# Fitting a minibinder to a helical face of a response regulator

The target is a response regulator transcription factor from *Mannheimia haemolytica*, or possibly one domain of it. Its binding site is mostly helical, with alanines and branched hydrophobic residues interspersed among serines, glutamines and an arginine. The chemical problem is to cover that uneven, greasy surface while accommodating the polar groups along it.

Target sequence: MDFLQKPASFEQLKQAIAQAEKVSEKAVKIREISQNYAKLTEKERNLVPLIMQGFTNKQIADKLAISVRTVEVHRANVMEKMQAESLAGLVQMIGELQY

Starting 81-residue minibinder: SREEELERRLRILRESMEREAERELPGDPELIKAFKKILDILAKAAKQVVKDSPVDVDELIKLVKRELKMEIRFLKEVAKN

Predicted starting complex, target first:
Amino acid sequence: MDFLQKPASFEQLKQAIAQAEKVSEKAVKIREISQNYAKLTEKERNLVPLIMQGFTNKQIADKLAISVRTVEVHRANVMEKMQAESLAGLVQMIGELQY
Amino acid sequence: SREEELERRLRILRESMEREAERELPGDPELIKAFKKILDILAKAAKQVVKDSPVDVDELIKLVKRELKMEIRFLKEVAKN
Repeated sequence: MDFLQKPASFEQLKQAIAQAEKVSEKAVKIREISQNYAKLTEKERNLVPLIMQGFTNKQIADKLAISVRTVEVHRANVMEKMQAESLAGLVQMIGELQY
Repeated sequence: SREEELERRLRILRESMEREAERELPGDPELIKAFKKILDILAKAAKQVVKDSPVDVDELIKLVKRELKMEIRFLKEVAKN
């Protein structure tokens, strides 16, 4: 436990351990997001780029040639499967997958 | 030299720890990738420590190995979910 409290020469190792912990935490988060993303159907995945661009449900419906109600259903499923509580949260999650 | 000895022992440690990560984290490429990055970070730090102080190479290798084992254990717990 206290090996990191020994001489100041170990400060670089202490900083590296803290950095390693951040790498682990990020990898766990990305793994979870990736697993959730894999649960999306092809139709749900097709919405993701359009959601990321900030298009409204009506605009998405026009672009995909489907009803607004169908967009609403797909969007709700994307939010649920991704465990996103907000559009901003979804955008952040997809951004983690893209680096 | 101590630096050359550390480098040689880090190479041996890397091979054994990467095999262990592949064995302990099957099907989790993101976790394996993270572990390899952690290994690089700790190895780089260990090389700098031996340059900057008269620390015992055996002791430094033991500390790095202990941290890597802790990281595998943490990631393995995550992989159960």

All structures and outcomes here come from computation, not measurement. The binder meets the target through its second and third helices and nearby loops. Each design makes one mutation in the binder, starting from the best design so far, and is compared with it.

## Design 1: K37R

With K37R applied, binding to the target is presumably maintained. K37, on the binder's second helix, rests against target V23, and arginine does the same. Both offer a long aliphatic stem and a positive tip, which may make them interchangeable here. Lysine stays.

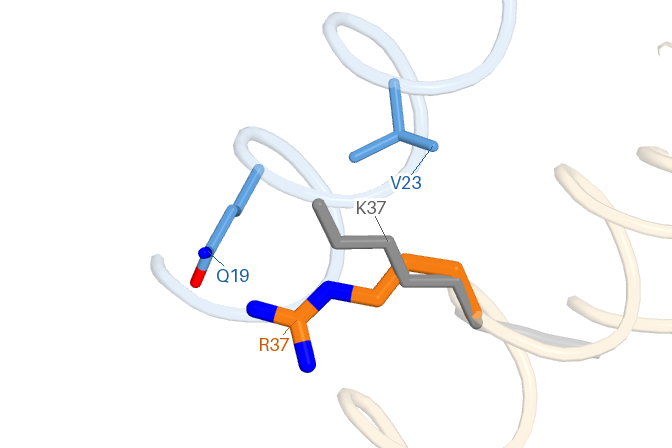
Binder mutation K37R beside target Q19 and V23, with the old side chain gray, the new one orange and target residues blue. Here and below, any dashes link polar atoms that lie close in one sampled model; the text counts only contacts that most of the models share.

## Design 2: L42K

The L42K variant is thought to leave this binder far less able to bind the target. L42, also on the second helix, touches target A16 and I17. With lysine there, no reliable binding arrangement emerges. The likely trouble is that a charged amine must shed water to enter a hydrocarbon patch that offers nothing in return. Leucine is kept.

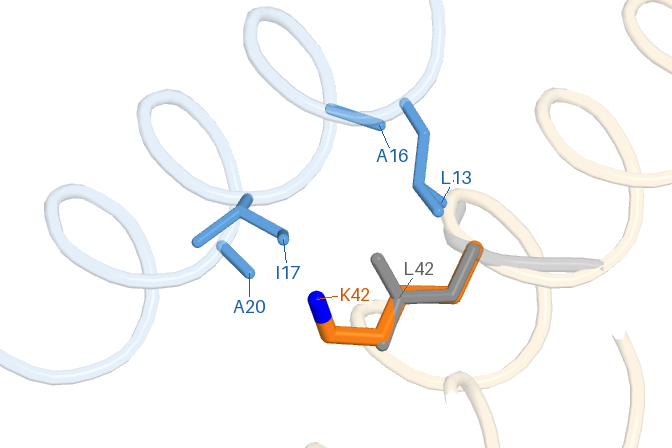
L42K, laid onto the earlier design's pose, with target L13, A16, I17 and A20.

## Design 3: I41F

Introducing I41F is expected to lower binding sharply. The binder's neighboring I41 lies against target A16 and Q19, whereas the phenylalanine variant cannot be placed on the target with confidence. Since both side chains are hydrophobic, I suspect shape: a broad, rigid ring may not fit where the helices approach closely. Isoleucine remains.

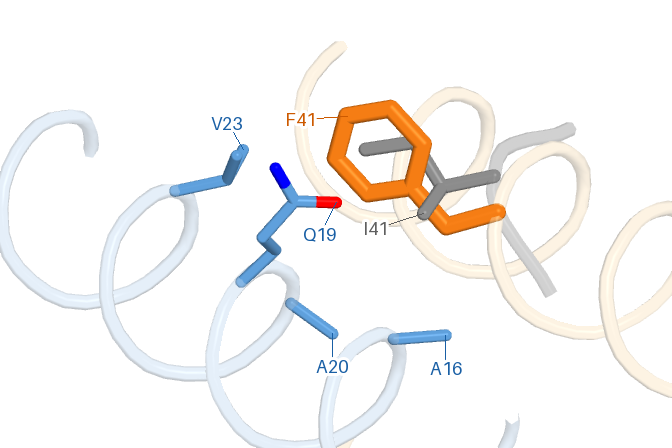
I41F with target A16, Q19, A20 and V23.

## Design 4: E67A

With E67A applied, predicted binding is essentially unchanged. E67, on the binder's third helix, touches target I17, and alanine preserves that contact. This suggests that the part of the side chain nearest the backbone is enough, with little net contribution from the carboxylate. The mutation is not carried forward.

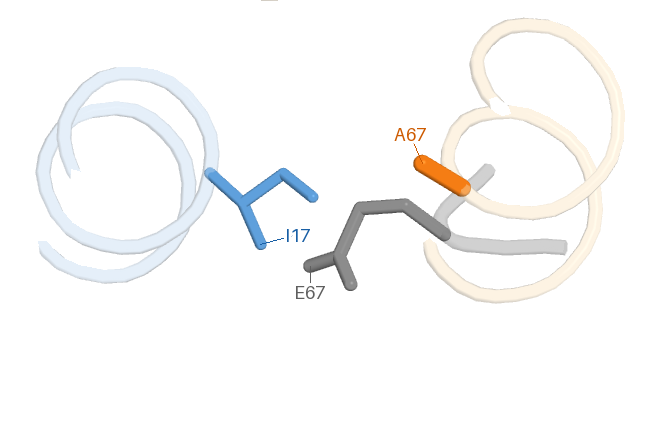
E67A beside target I17.

## Design 5: L63V

The L63V variant is thought to leave this binder about as able to bind as before. From the third helix, L63 reaches target F3 and L13, while the shorter valine reaches only L13. Binder E71 also ends up near the like-charged target E21. Neither change seems to cost much, so the F3 contact looks dispensable. The best design so far retains leucine.

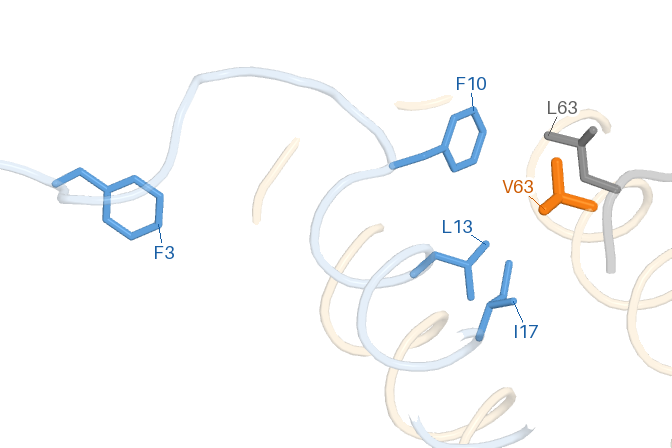
L63V with target F3, F10, L13 and I17.

## Design 6: D28E

Introducing D28E is predicted to raise binding. D28 sits in the loop before the binder's second helix, where it leans on target R31 and forms a salt bridge with it. Glutamate makes the same interactions, so the contacts alone do not explain the gain. Its extra methylene may let the carboxylate meet the guanidinium group with less strain. This becomes the best design so far.

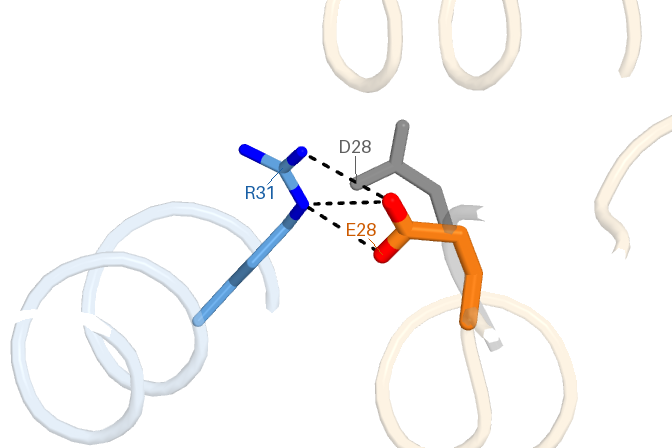
D28E beside target R31.

## Design 7: E30I

With E30I applied, binding is presumably enhanced. Near the start of the second helix, binder E30 touches only the target's I30. Isoleucine keeps that contact and extends to target A27 and R31, while binder L31 loses touch with A27.

A branched hydrocarbon plausibly suits this patch better than a carboxylate, since it can cover the target's alanine, isoleucine and the nonpolar stem of its arginine together. The best design so far now carries D28E and E30I.

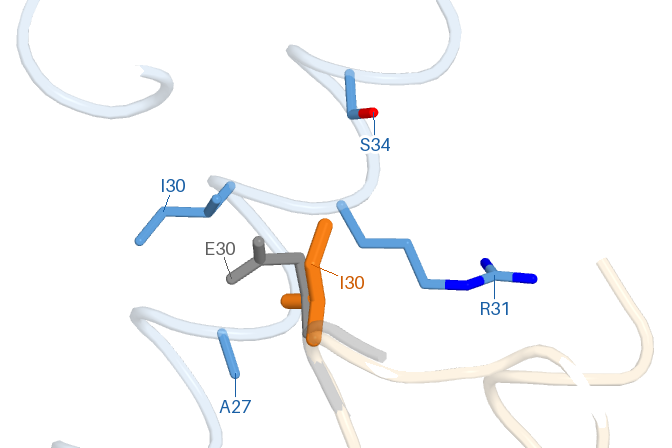
E30I with target A27, I30, R31 and S34.

## Design 8: K37E

The K37E variant is thought to bind the target far less well. The original lysine lies against target V23, but with glutamate the model finds no convincing complex. Because arginine is tolerated, the position may need a positive charge or a longer side chain. A contact with valine cannot by itself explain so large an effect. K37 is retained.

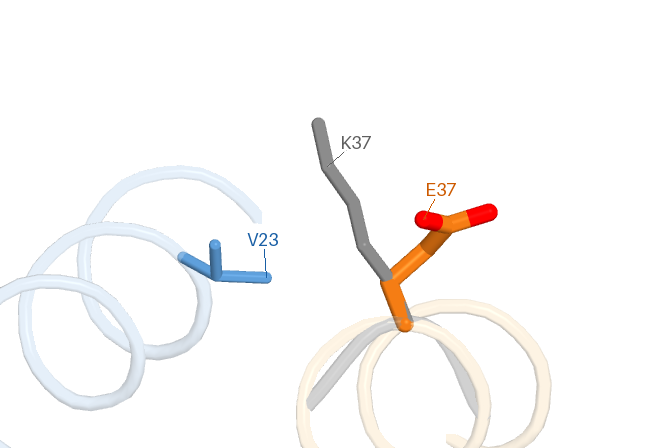
K37E, laid onto the earlier design's pose, with target V23.

## Design 9: E28K

Introducing E28K is expected to weaken binding greatly. Lysine still touches target R31, but the glutamate's salt bridge is gone and two positive groups become neighbors. On the binder's third helix, V78 loses both its side-chain contact and its backbone hydrogen bond with R31, and F74 leaves target V28.

New contacts from binder L31 to target A27 and binder L75 to target S24 apparently do not compensate. I read this as the charge reversal unsettling that whole end of the interface. E28 stays.

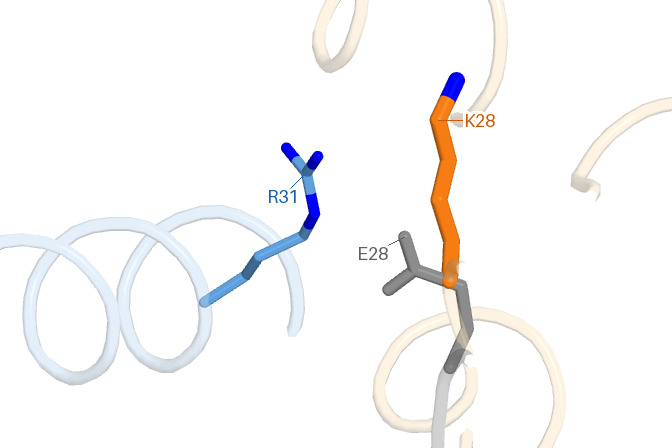
E28K beside target R31.

## Design 10: I38V

With I38V applied, binding presumably holds steady. I38, on the binder's second helix, sits against target A20 and V23. Valine has the same branching near the backbone and reaches both, so isoleucine's additional carbon appears to add little. The mutation is not adopted.

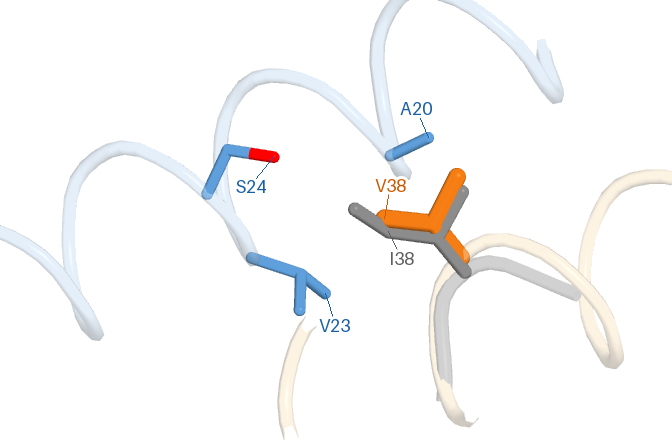
I38V with target A20, V23 and S24.

## Design 11: V78A

The V78A variant is thought to bind about as well as the best design so far. Near the end of the third helix, binder V78 touches target V28 and R31 and makes a backbone hydrogen bond to R31. Alanine keeps the V28 contact and the hydrogen bond, giving up only the packing against R31.

Meanwhile, binder L31 gains contacts with target A27 and V28, and binder E71 approaches the similarly acidic target E21. The surviving backbone bond and the repacking may explain the tolerance. Valine is kept.

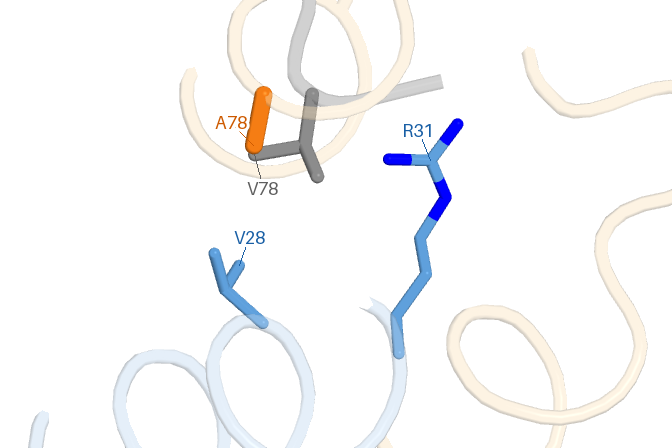
V78A with target V28 and R31.

## Design 12: E71N

Introducing E71N should leave predicted binding intact. E71, on the binder's third helix, hydrogen-bonds to target S24, and asparagine does too. A serine hydroxyl can pair with a neutral amide as well as a carboxylate, so the charge seems unnecessary. With no clear gain, glutamate remains.

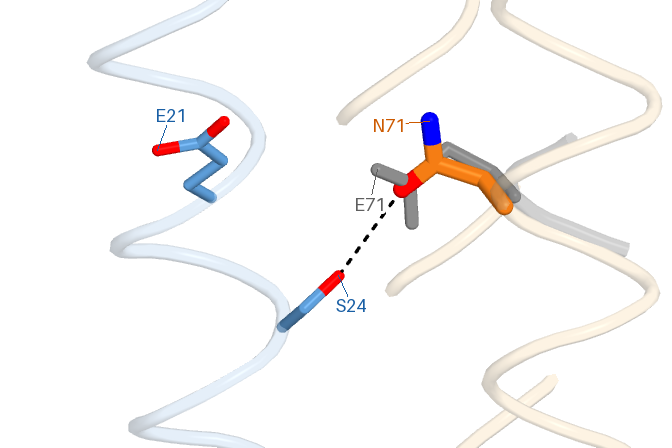
E71N with target E21 and S24.

## Design 13: V55H

With V55H applied, computed binding stays about the same. V55 lies in the loop between the binder's second and third helices. Although it touches target F10 in the starting design, it has no consistent partner in the best design so far.

Histidine reaches F10 and hydrogen-bonds to target S9. These additions bring no evident benefit, perhaps because interactions at the rim must compete with water. The mutation is set aside.

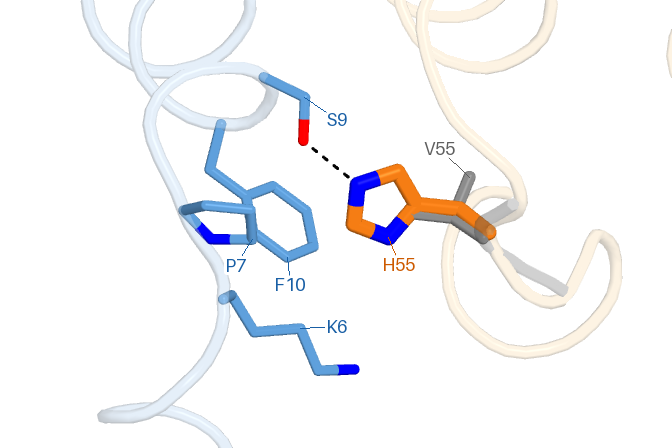
V55H with target K6, P7, S9 and F10.

## Design 14: E67L

The E67L variant is thought to leave the binder's affinity much as it was. Like glutamate and alanine, leucine touches target I17, but binder L42 now loses its own contact with that residue. The larger hydrophobe may simply take over surface that was already covered. E67 is retained.

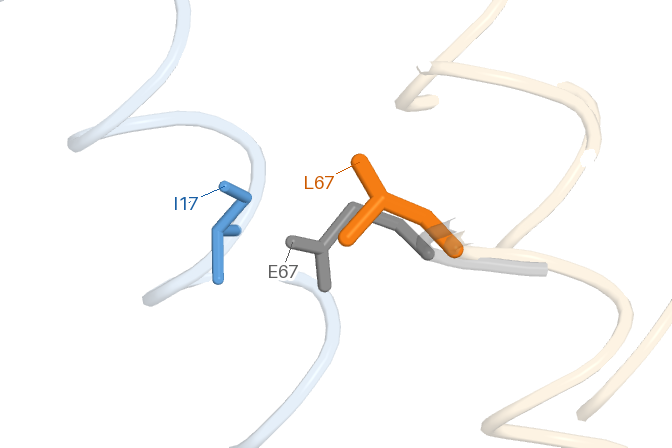
E67L beside target I17.

## Design 15: L42A

Introducing L42A is predicted to lower binding severely. Where leucine spans target A16 and I17, alanine touches only I17, and the binder shifts on the target. Binder I41 comes away from target A16 and Q19, and binder F74 from target V28.

Together with the lysine result, this suggests that position 42 needs both nonpolar character and enough bulk to seat the helix. Leucine stays.

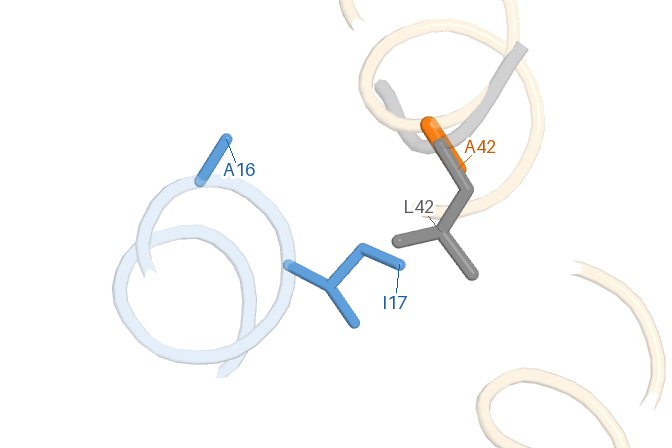
L42A with target A16 and I17.

## Design 16: I38N

With I38N applied, binding is presumably preserved. Asparagine keeps isoleucine's contacts with target A20 and V23, and adds hydrogen bonds to the backbone of A20 and to target S24. Those bonds may just repay the cost of taking an amide out of water. As with valine, a compact side chain fits without an advantage, and I38 remains.

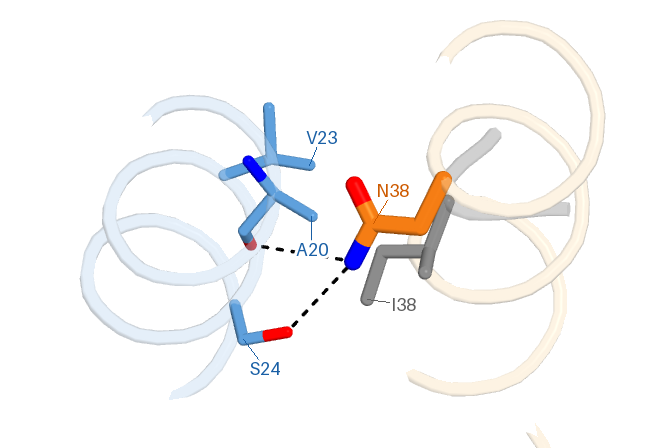
I38N with target A20, V23 and S24.

## Design 17: I41H

The I41H variant is thought to leave this binder much less able to bind. Isoleucine's fit against target A16 and Q19 gives way to a complex with no dependable arrangement. Histidine is more polar than phenylalanine yet fares similarly, which points to their shared flat ring as the problem. Isoleucine is kept.

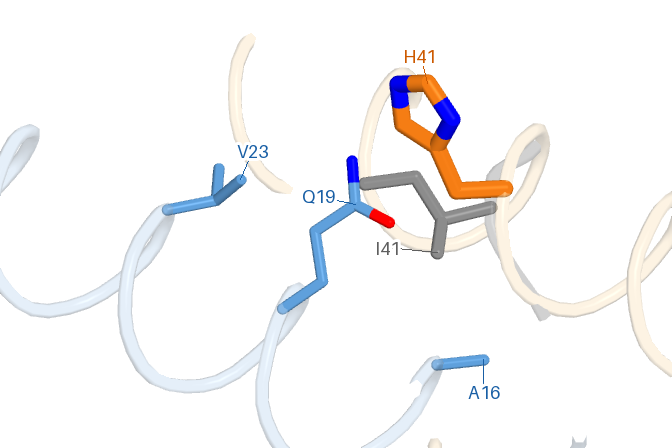
I41H, laid onto the earlier design's pose, with target A16, Q19 and V23.

## Design 18: E28T

Introducing E28T is expected to lower binding. Threonine is short and neutral, so it only grazes target R31 and cannot replace glutamate's salt bridge. Binder V78 also stops packing against R31, although binder L31 regains target A27. The predicted loss is milder than with lysine, as we might expect from removing an attraction without adding a repulsion. E28 stays.

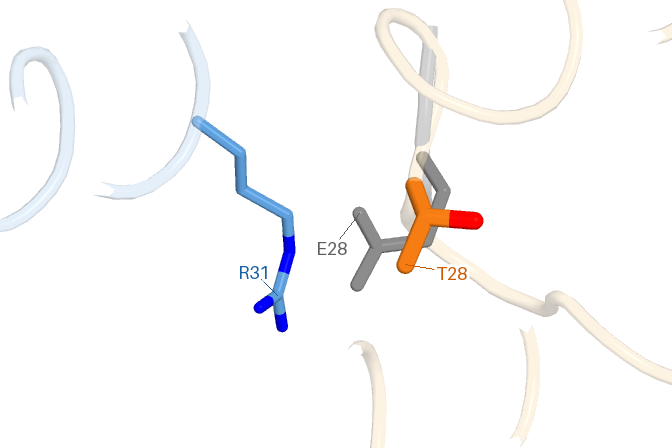
E28T beside target R31.

## The resulting binder

The best design overall is design 7, which combines D28E and E30I. Its interface is modelled with confidence, and its predicted binding is far better than that of the starting design.

Final sequence: SREEELERRLRILRESMEREAERELPGEPILIKAFKKILDILAKAAKQVVKDSPVDVDELIKLVKRELKMEIRFLKEVAKN

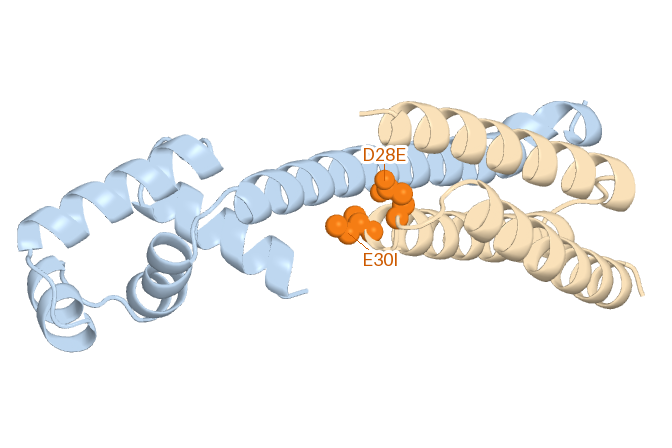
The whole final complex, with the target pale blue, the binder pale orange and the side chains that differ from the start shown as orange spheres.

## What this target wants

The predictions favor a well-fitted aliphatic center on the binder's second helix: I41 against target A16 and Q19, and L42 against target A16 and I17. They argue against rings at binder position 41, and against lysine or a residue as small as alanine at 42. Nearby, at 37, they favor lysine or arginine and strongly disfavor glutamate, for reasons the contacts leave open.

Around target R31, the predictions favor an acid at binder position 28, preferably glutamate. Threonine is computed to weaken binding there, and lysine much more so. Beside it, binder position 30 does better with isoleucine than glutamate, covering target A27, I30 and R31. In the final model, the backbones of binder V78 and A79 also hydrogen-bond to that arginine.

The other tested binder positions look more forgiving. Position 38 accepts compact nonpolar or amide side chains, 63 and 78 tolerate smaller hydrophobes, 67 takes alanine or leucine, 55 takes histidine, and 71 can meet target S24 with a neutral amide. Extra contacts at these positions bring no predicted gain. What the predictions favor is preserving the second helix's central fit while giving target R31 an acidic partner and hydrophobic cover.